Student: The site on the ribonuclease VapC is mostly helical, and it mixes greasy side chains with arginines and glutamates. How can an antibody Fv cover the first kind while giving the second the polar partners they need?

Target sequence: MVVVDTCGWIEWLIDGALAENFKPWLADTEQLLVPTSIQFELYKWVKRERGEVAALETVAWTEQGKVIALDSNIALLAADLALHYRLSFADAIIYASARQHGAELITADDHFEGLDCVTFFRYTGK

Starting Fv: VH: QVQLQQSGAELVRPGTSVKISCKASGYDLTFLGIGWVKQRPGHGLEWIGDILPYYGYINYNEKFKGKATLTADTSSSTAYMQLSSLTSEDSAVYFCATGLILGTYWGQGTTLTVSS VL: DIQMTQSSSSFSVSLGDRTTITCKASEDSSYGRAWFQQKPGNAPRLLISGTSSLQTGVPSRFSGSGSGKDYTLSITSLQTEDVATYYCQQFGDKFPTFGGGTKLEIK

Predicted complex (target, then binder):
């Protein structure tokens, strides 16, 4: 089971420098967990860049994975992780969602670099 | 791999209707919809509309409301566009397209000729 | 609705030349711009999205740039397979809009 961070989804959506790194994880939808906080970030970003229809299609695409709502168990775990690792609210929710489900977090956000159960891809500057 | 296969060319009389199909493969049509484009010589490319099967949502370009009707059958992975009350102005090549960036994948085109 | 104007309907160009195609939007917007290539008898092909992002499989001799209302597609070493019509596109609140197209021809 994996959670792909918003930056990974966006890299894939724009065919960016790291798109090929994220593609295998996004293609395996049976193993893909989708926190609703990531759906929020994707909808907002795509709507601003491509309009509402494109944003709705992106969210529909994420429904091929298992959508995970923010419940009390995830919220409390996220608070503990935020205190321990000094994560922002959004990052802590994403990380807690992955940890609660025994999933690997796949990301290019260096705030997660070196944390347990995280696969991190670094931008090369191009 | 994503592919879109359209139905063959149509030669029809004015005042009739035609239904063009677009069969999607390589992905689940439920989760990624289909857009339709008209191309006439001298008129470039025009978006007709989009269908998003997951929501049951259809978005039409105002110019094509009442002319085009979009439907989808996710069980057969096929989208359809019906054009009604045909005139010579409807003679064109029609494309279906898909992708999370709309226009990443295209069908081969369907030529419609409306002869008097 | 945002209108996209391509000022030249055709160019005659020599192989190996640098060619620039321009596109002007009627309004400034936050929406990304795309460029499509269409060869005779074929469907359009997406070359560039987000103003400057090359799609996978598009040769590096293609580049896109622009800001405000003015956008360009550049081809730095024109090749025979680049003979085509090029369309700019902008997403809009309602639906995408295309420019009228620019056809490249070989001298």
């Amino acid at each position: 089971m994996v959670v792909v961070d918003t930056c990974g989804w966006i890299e894939w959506l724009i065919d960016g420098a790291l798109a090929e790194n994220f593609k295998p994880w996004l293609a395996d939808t049976e193993q893909l967990l989708v926190p609703t906080s990531i759906q929020f970030e994707l909808y907002k970003w795509v709507k601003r860049e491509r309009g509402e229809v494109a944003a709705l299609e992106t969210v529909a695409w994420t429904e091929q994975g298992k959508v995970i709502a923010l419940d009390s168990n995830i919220a409390l775990l996220a608070a503990d992780l935020a205190l321990h690792y000094r994560l922002s609210f959004a990052d802590a929710i994403i990380y807690a969602s992955a940890r609660q489900h025994g999933a690997e977090l796949i990301t290019a956000d260096d705030h997660f670099e070196g944390l347990d159960c995280v696969t991190f891809f670094r931008y090369t500057g191009k | 791999q994503v592919q879109l296969q359209q139905s063959g060319a149509e030669l029809v009389r004015p005042g009739t209707s035609v239904k063009i199909s677009c069969k999607a493969s390589g992905y689940d049509l439920t989760f990624l919809g289909i857009g339709w484009v008209k191309q006439r010589p001298g008129h470039g490319l025009e978006w007709i509309g989009d269908i998003l099967p997951y929501y049951g949502y259809i978005n039409y370009n105002e110019k094509f409301k009442g002319k085009a009707t979009l439907t989808a059958d996710t069980s057969s992975s096929t989208a359809y566009m019906q054009l009604s009350s045909l005139t010579s102005e409807d003679s064109a090549v029609y494309f279906c397209a898909t992708g999370l960036i709309l226009g990443t994948y295209w069908g081969q085109g369907t030529t419609l000729t409306v002869s008097s | 609705d945002i209108q996209m104007t391509q000022s030249s309907s055709s160019f005659s160009v020599s192989l190996g030349d640098r060619t620039t195609i321009t596109c002007k939007a009627s309004e400034d917007s936050s929406y990304g711009r795309a460029w499509f290539q269409q060869k005779p008898g074929n469907a359009p092909r997406l070359l560039i999205s987000g103003t400057s992002s090359l799609q996978t499989g598009v040769p590096s001799r293609f580049s896109g740039s622009g800001s405000g209302k003015d956008y360009t597609l550049s081809i730095t070493s024109l090749q025979t397979e680049d003979v085509a019509t090029y369309y700019c596109q902008q997403f809009g609140d309602k639906f995408p809009t295309f420019g009228g197209g620019t056809k490249l021809e070989i001298k």

Tutor: We can follow that through variants, each compared with the template, the best design so far. All the structures and binding effects are computed, so however believable they seem, none is a measurement. H: and L: mark the antibody's heavy and light chains, each numbered sequentially, and residues without a prefix are the target's.

Student: What does H:Leu32→Met + L:Gly32→Ala do?

Tutor: It is predicted to bind far worse. In the template, H:Leu32 in CDR-H1 rests against Glu57 and Trp61, while L:Gly32 in CDR-L1 shares a backbone hydrogen bond with Glu49. The variant has no reliable placement on the target. A longer chain or an added methyl could crowd these spots, but either may be responsible.

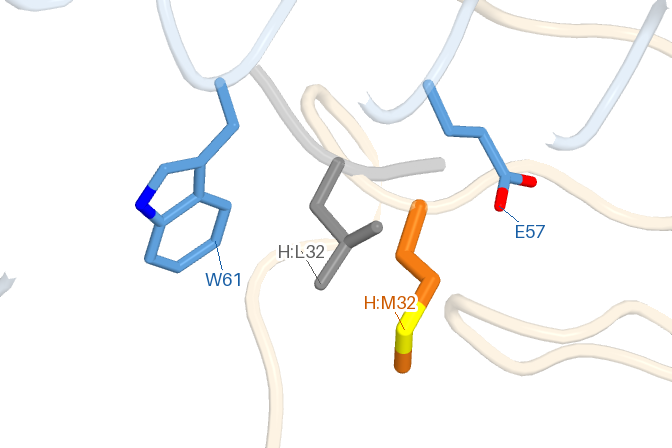
H:Leu32→Met near Glu57 and Trp61, with the old side chain gray, the new one orange and target residues blue. The close-ups each come from a single predicted structure, whose polar contacts are dashed; the discussion ignores those that don't recur across predictions.

Student: And H:Leu32→Phe + H:Tyr55→Ile + H:Ile101→Val + L:Gln55→Leu?

Tutor: That is computed to be strongly unfavorable. Besides H:Leu32, it alters H:Tyr55 in CDR-H2, which lies over Leu56 and Ala60 and hydrogen-bonds to their backbone. It also shortens H:Ile101, a CDR-H3 contact with Arg50, and replaces L:Gln55, which grazes Asp15. With no dependable pose, the four effects cannot be separated.

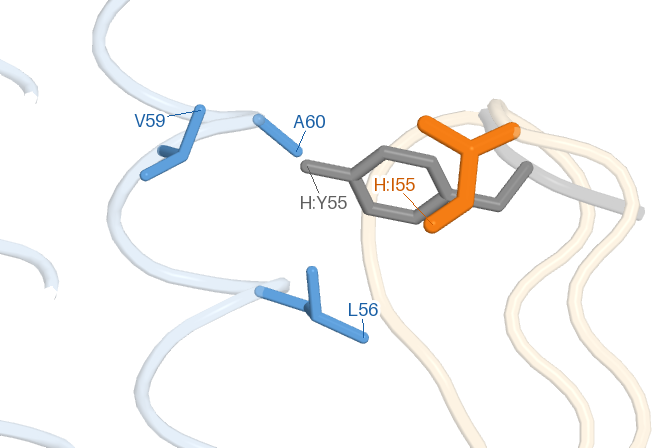
H:Tyr55→Ile beside Leu56, Val59 and Ala60.

Student: How about H:Tyr55→Asp + L:Tyr31→His?

Tutor: It underperforms badly in silico. H:Tyr55 covers a nonpolar patch, and L:Tyr31 leans on Arg48, Arg50 and Gly51. The new arrangement is uncertain, but a carboxylate is plausibly a poor cover for Leu56 and Ala60, and histidine offers less surface than tyrosine.

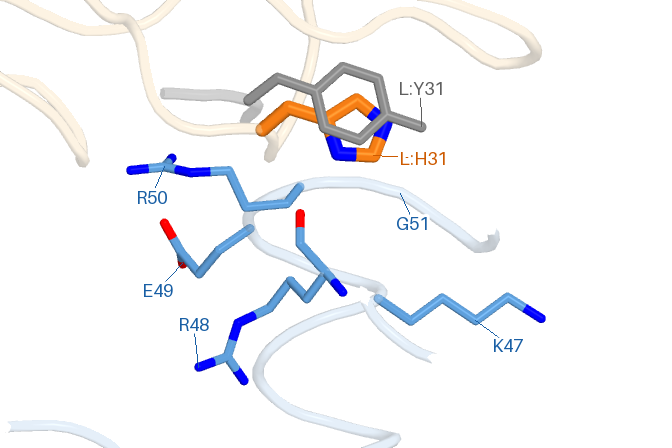
L:Tyr31→His with the target stretch from Lys47 to Gly51.

Student: What about H:Tyr55→Phe + L:Ser30→Asp?

Tutor: The pair is far inferior by the score, and no convincing complex emerges. Phenylalanine keeps the ring but lacks the hydroxyl. L:Ser30 hydrogen-bonds to the Arg48 backbone, and aspartate cannot donate such a bond as serine can. Which loss matters is unresolved here.

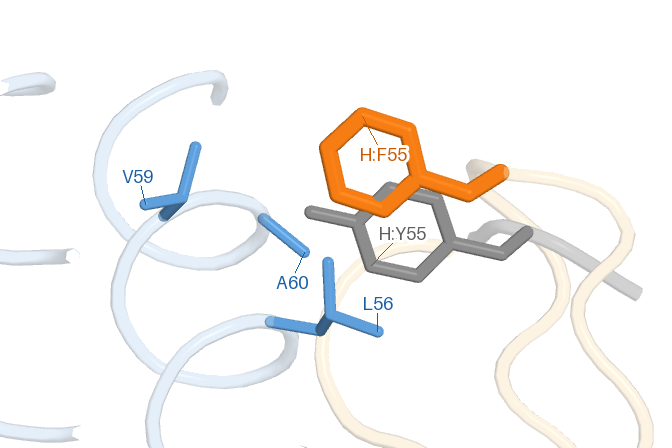
H:Tyr55→Phe next to Leu56, Val59 and Ala60.

Student: Suppose we take L:Ser30→Trp + L:Phe91→Asp.

Tutor: Predicted binding is much worse, with the Fv's position left unsettled. A bulky ring replaces the serine at Arg48, and L:Phe91 in CDR-L3 gives up the ring it holds against Arg50. Aspartate might seem a natural partner for arginine, but a salt bridge needs the right geometry as well as opposite charges.

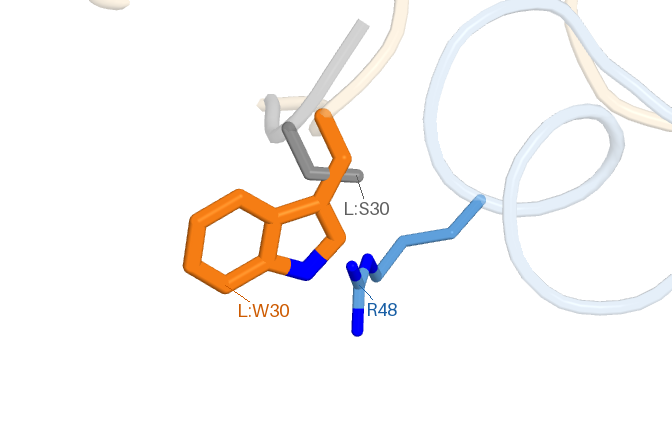
L:Ser30→Trp near Arg48.

Student: What happens with H:Leu52→Thr + L:Ser49→Gln?

Tutor: It is computed to be very unfavorable and yields no trustworthy pose. H:Leu52 in CDR-H2 fits against Val53, Leu56 and Glu57, whereas framework residue L:Ser49 has no lasting contact. Lost hydrophobic coverage is the likelier cause, though the larger glutamine could also interfere.

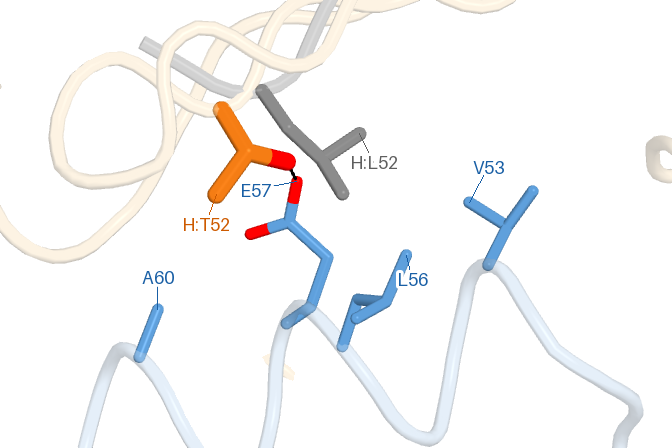
H:Leu52→Thr among Val53, Leu56, Glu57 and Ala60.

Student: And L:Ser30→Trp + L:Ser53→Met?

Tutor: This underperforms by a wide margin in silico, without a clear docking. L:Ser53 in CDR-L2 only brushes Ile14, while L:Ser30 has its bond to Arg48. Tryptophan at L:30 now appears in two poor variants, which casts suspicion on it, though it never appears alone.

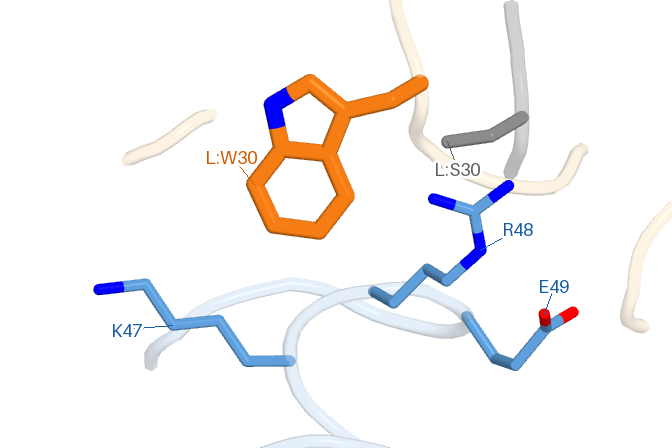
L:Ser30→Trp alongside Lys47, Arg48 and Glu49.

Student: What of H:Leu32→Tyr + H:Tyr54→Leu + L:Ser30→Asp + L:Gly32→Lys?

Tutor: It is predicted to bind far worse. H:Tyr54 in CDR-H2 touches Ala60 and hydrogen-bonds to Glu63, a bond leucine cannot make. The other changes disturb the contacts with Glu57, Trp61, Arg48 and Glu49. The modelled complex is too uncertain to single out a cause.

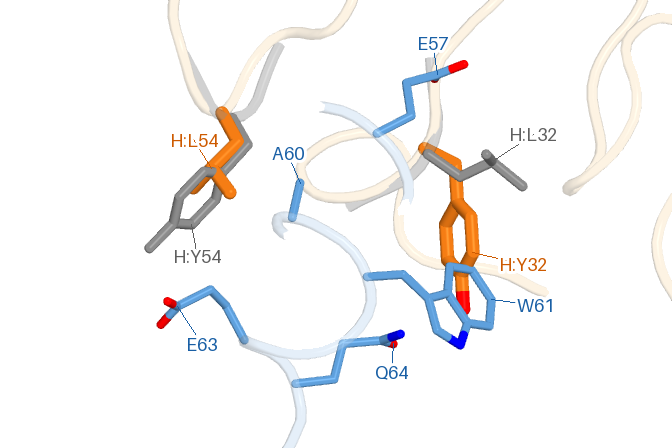
H:Leu32→Tyr + H:Tyr54→Leu laid onto the earlier design's pose, with Glu57, Ala60, Trp61, Glu63 and Gln64.

Student: How does H:Phe31→Asp + H:Gly33→Ile + H:Leu52→Val + H:Tyr55→His fare?

Tutor: By the score it is greatly inferior, and it finds no credible seat. In CDR-H1, H:Phe31 spans Ala60, Trp61, Glu63 and Gln64, and the H:Gly33 backbone bonds to Glu57. Plausible problems include an acid near Glu63, branched bulk against the helix, and thinner coverage of Leu56 from H:52 and H:55.

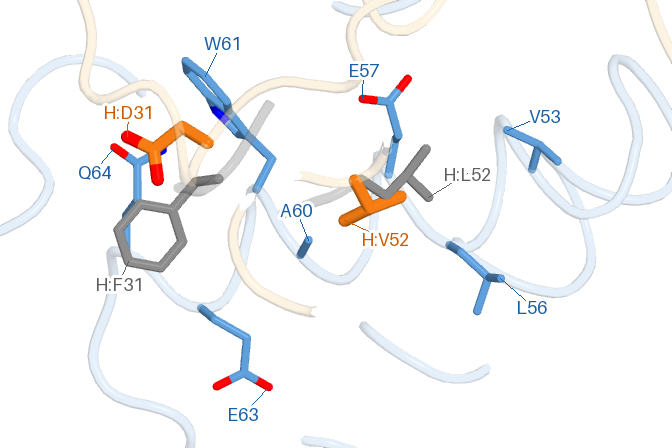
H:Phe31→Asp + H:Leu52→Val laid onto the earlier design's pose, along the target helix from Val53 to Gln64.

Student: What about H:Tyr27→Asn + H:Tyr54→Ile?

Tutor: It is predicted to bind worse. In CDR-H1, H:Asn27 still meets Trp61 as the tyrosine does. H:Ile54 keeps Ala60 but loses Glu63, hydrogen bond included. The Fv shifts, gaining contacts around Lys47 and Arg48, while H:Phe31 leaves Glu63 and H:Leu32 leaves Trp61. I infer that the Glu63 bond helps, although both changes may contribute.

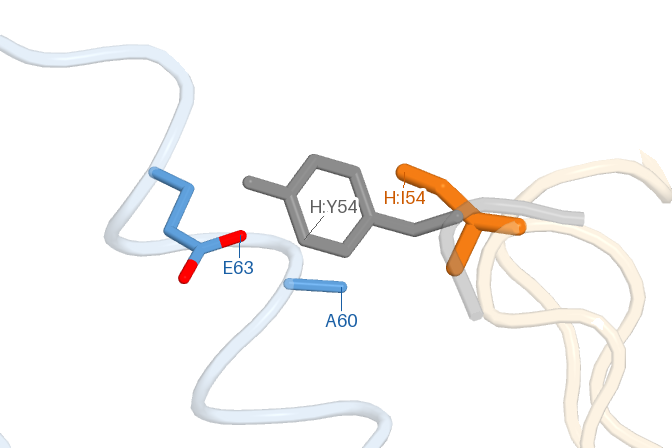
H:Tyr54→Ile near Ala60 and Glu63.

Student: And H:Phe31→Tyr + H:Gly33→Ala?

Tutor: This outperforms the template in silico and takes its place. H:Ala33 keeps the backbone bond to Glu57 and adds nonpolar contact with it, so a methyl seems to fit there. H:Tyr31 retains Ala60 and Gln64 but lets go of Trp61 and Glu63.

The pose moves too. The H:Leu100 backbone now bonds to Glu57, L:Tyr31 reaches Lys47, and L:Gly32 bonds to the Arg48 backbone. L:Ser30 loses its bond there, and H:Leu52 draws away from Val53 and Glu57. The credit belongs to the pair.

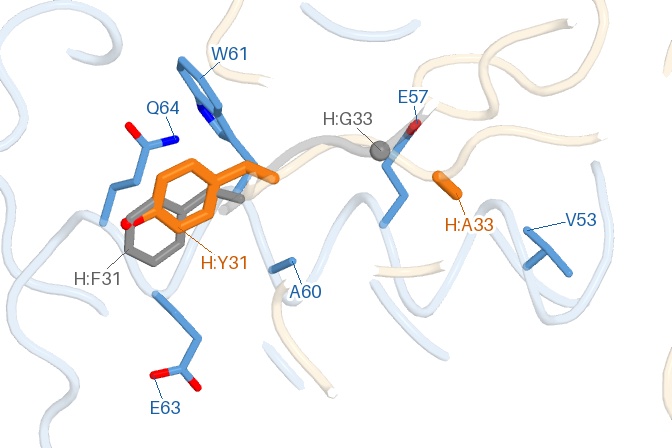
H:Phe31→Tyr + H:Gly33→Ala with Val53, Glu57, Ala60, Trp61, Glu63 and Gln64.

Student: From that template, what does H:Leu102→Gly + L:Gly92→Leu give?

Tutor: It is computed to be unfavorable. In CDR-H3, H:102 trades a faint contact with Ala54 for equally faint ones with Trp12, Leu13, Asp15 and Arg50. In CDR-L3, L:92 loses its slight touch on Glu52. The clearer losses lie elsewhere, in the hydrogen bonds from H:Tyr54 to Glu63 and from H:Tyr55 to the helix backbone. Moving a glycine from one loop to another may alter their shapes, but the local contacts explain little.

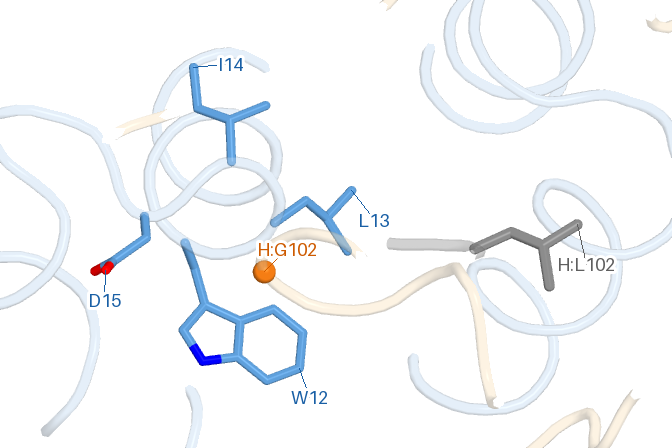
H:Leu102→Gly with the old binder laid onto the new pose, near Trp12, Leu13, Ile14 and Asp15.

Student: How about H:Tyr55→Phe + H:Gly99→Ser + H:Leu102→Lys + L:Ser49→Asn?

Tutor: It is predicted to bind better and becomes the template. H:Phe55 gives up the hydrogen bonds but covers Val59 as well as Leu56 and Ala60. H:Lys102 lies against Leu13 and forms a backbone bond with it. L:Asn49 adds a hydrogen bond to the existing contact with Arg50. H:Ser99 in CDR-H3 loses glycine's backbone bond to Glu57 and sits only loosely near the helix. Elsewhere, H:Tyr27 bonds to Trp61 and H:Tyr57 meets Val53, while L:Thr56 loses its bonds to Ile14 and Asp15.

No single change can claim the gain. Still, the hydroxyl at H:55 is dispensable here, suggesting that the earlier H:Tyr55→Phe variant suffers from L:Ser30→Asp or from its different template.

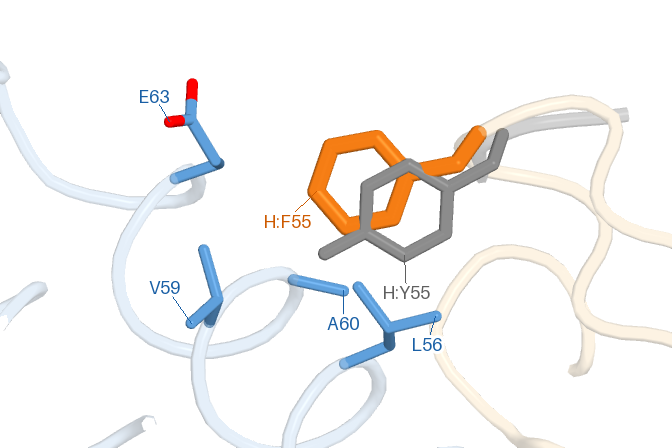
H:Tyr55→Phe against Leu56, Val59, Ala60 and Glu63.

Student: What does H:Leu100→Phe + H:Thr104→Asp do?

Tutor: It is superior by the score, so both changes carry forward. H:Leu100 touches Glu57 and Trp61, with a backbone bond to Glu57, whereas H:Phe100 lies against Arg50. Its neighbors take over: H:Ser99 hydrogen-bonds to Glu57, and H:Ile101 reaches Ala54 and Trp61. H:Asp104 has no persistent contact, where threonine skims Arg50. The benefit probably comes from CDR-H3 settling differently, which either change could promote.

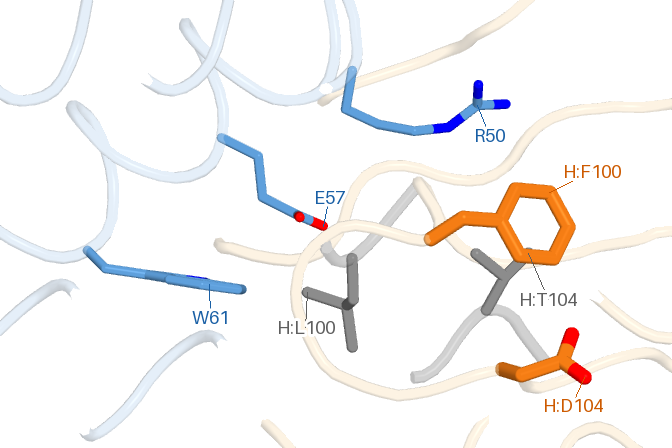
H:Leu100→Phe + H:Thr104→Asp with Arg50, Glu57 and Trp61.

Student: And H:Tyr31→Lys + H:Lys102→Ala + L:Gly50→Lys + L:Ser53→Arg?

Tutor: It is predicted to bind much worse. H:Tyr31 covers Ala60 and Gln64 and in this template bonds to the Trp61 backbone, but lysine merely grazes Glu57 and Ala60. H:Lys102 now rests on Trp12, Leu13 and Trp61, and alanine loses all three. In CDR-L2, L:Gly50 and L:Ser53 both hydrogen-bond to Glu49. Their replacements do not: lysine just touches it, and arginine meets Ile14.

The pose shifts, and new CDR-H3 backbone bonds to Glu57 fail to compensate. Added positive charge apparently cannot replace close fit.

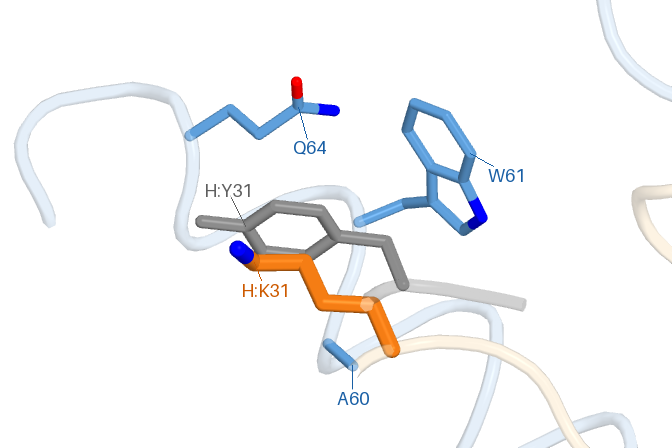
H:Tyr31→Lys near Ala60, Trp61 and Gln64.

Student: What about L:Ser30→Tyr + L:Gly50→Asn?

Tutor: It underperforms in silico. L:Tyr30 makes fuller contact with Arg48 than serine does, and L:Asn50 still hydrogen-bonds to Glu49, though glycine's backbone-to-backbone bond is gone. L:Asn49 and L:Ser53 both lose Glu49, and H:Phe100 loses Arg50. As with lysine, a side chain at L:50 may disrupt the fit around Glu49, but neither variant isolates it.

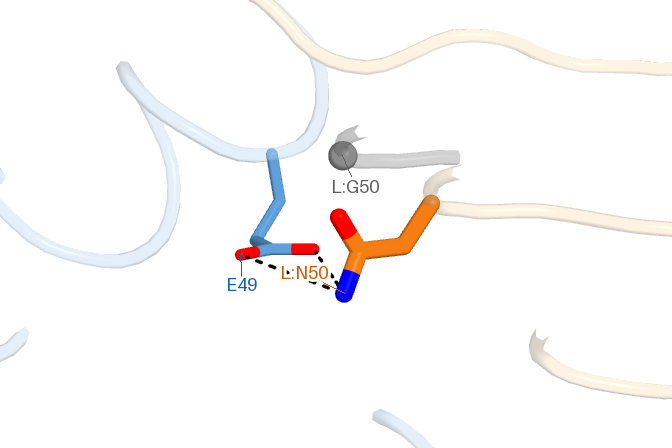
L:Gly50→Asn beside Glu49.

Student: And H:Phe100→Gln + L:Tyr31→Gln?

Tutor: It is about level by the score, so the template stays. H:Gln100 keeps the Arg50 contact and adds a hydrogen bond, while L:Gln31 still lies along Lys47 and Arg48. H:Ile101 gains Glu49 but loses Leu13, and L:Asp93 loses its salt bridge to Lys47. Gains and losses may cancel, and neither position seems to need a ring in this setting.

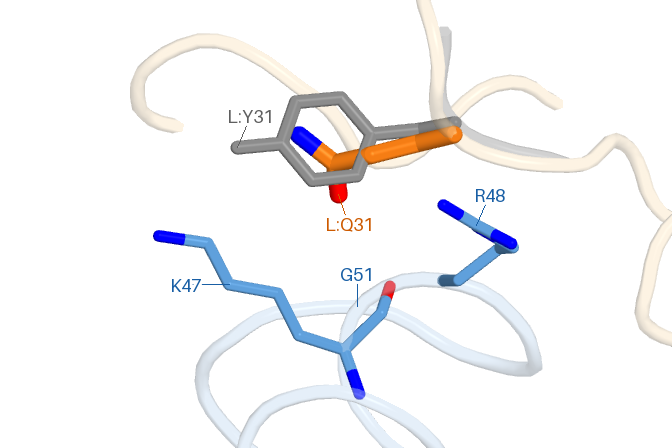
L:Tyr31→Gln with Lys47, Arg48 and Gly51.

Student: Which design comes out best overall?

Tutor: It is the one carrying H:Phe31→Tyr + H:Gly33→Ala + H:Tyr55→Phe + H:Gly99→Ser + H:Leu100→Phe + H:Leu102→Lys + H:Thr104→Asp + L:Ser49→Asn. It is predicted to bind far better than the start, with a confidently modelled interface.

Final Fv: VH: QVQLQQSGAELVRPGTSVKISCKASGYDLTYLAIGWVKQRPGHGLEWIGDILPYFGYINYNEKFKGKATLTADTSSSTAYMQLSSLTSEDSAVYFCATSFIKGDYWGQGTTLTVSS VL: DIQMTQSSSSFSVSLGDRTTITCKASEDSSYGRAWFQQKPGNAPRLLINGTSSLQTGVPSRFSGSGSGKDYTLSITSLQTEDVATYYCQQFGDKFPTFGGGTKLEIK

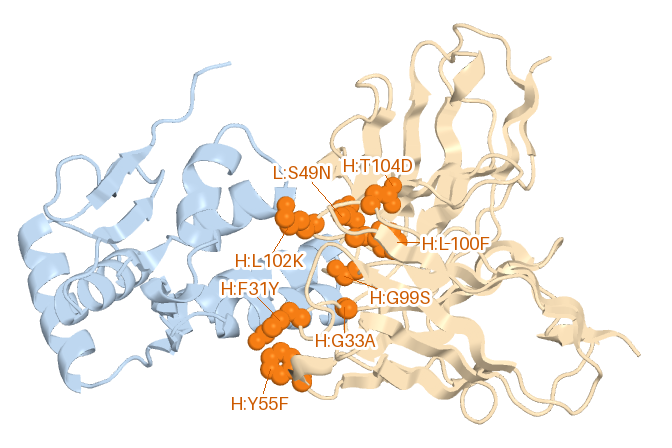
The whole final complex, with the target pale blue, the binder pale orange and side chains that differ from the start as orange spheres.

Student: So what does this target want from a binder?

Tutor: The predictions favor nonpolar cover for Val53, Leu56, Val59 and Ala60, supplied by H:Leu52, H:Phe55 and H:Tyr57. Farther along that helix, they favor tyrosines at H:27, H:31 and H:54, combining contact with hydrogen bonds to Gln64, Trp61 and Glu63. Glu57 suits small partners such as H:Ala33 and H:Ser99. The patch around Trp12, Leu13 and Trp61 suits the aliphatic chains of H:Ile101 and H:Lys102.

At Lys47, Arg48 and Arg50, either a ring or glutamine appears acceptable at L:31 and H:100, with L:Phe91 beside Arg50 and L:Asp93 pairing with Lys47. Glycines at L:32 and L:50 supply backbone bonds to Arg48 and Glu49, supported by L:Asn49 and L:Ser53.

The predictions disfavor variants that enlarge those glycines, replace H:Leu32, shrink H:Leu52, remove the ring from H:31, H:54 or H:55, or add charges merely because an opposite charge is nearby. Since every variant combines changes, these are leads rather than rules for single residues.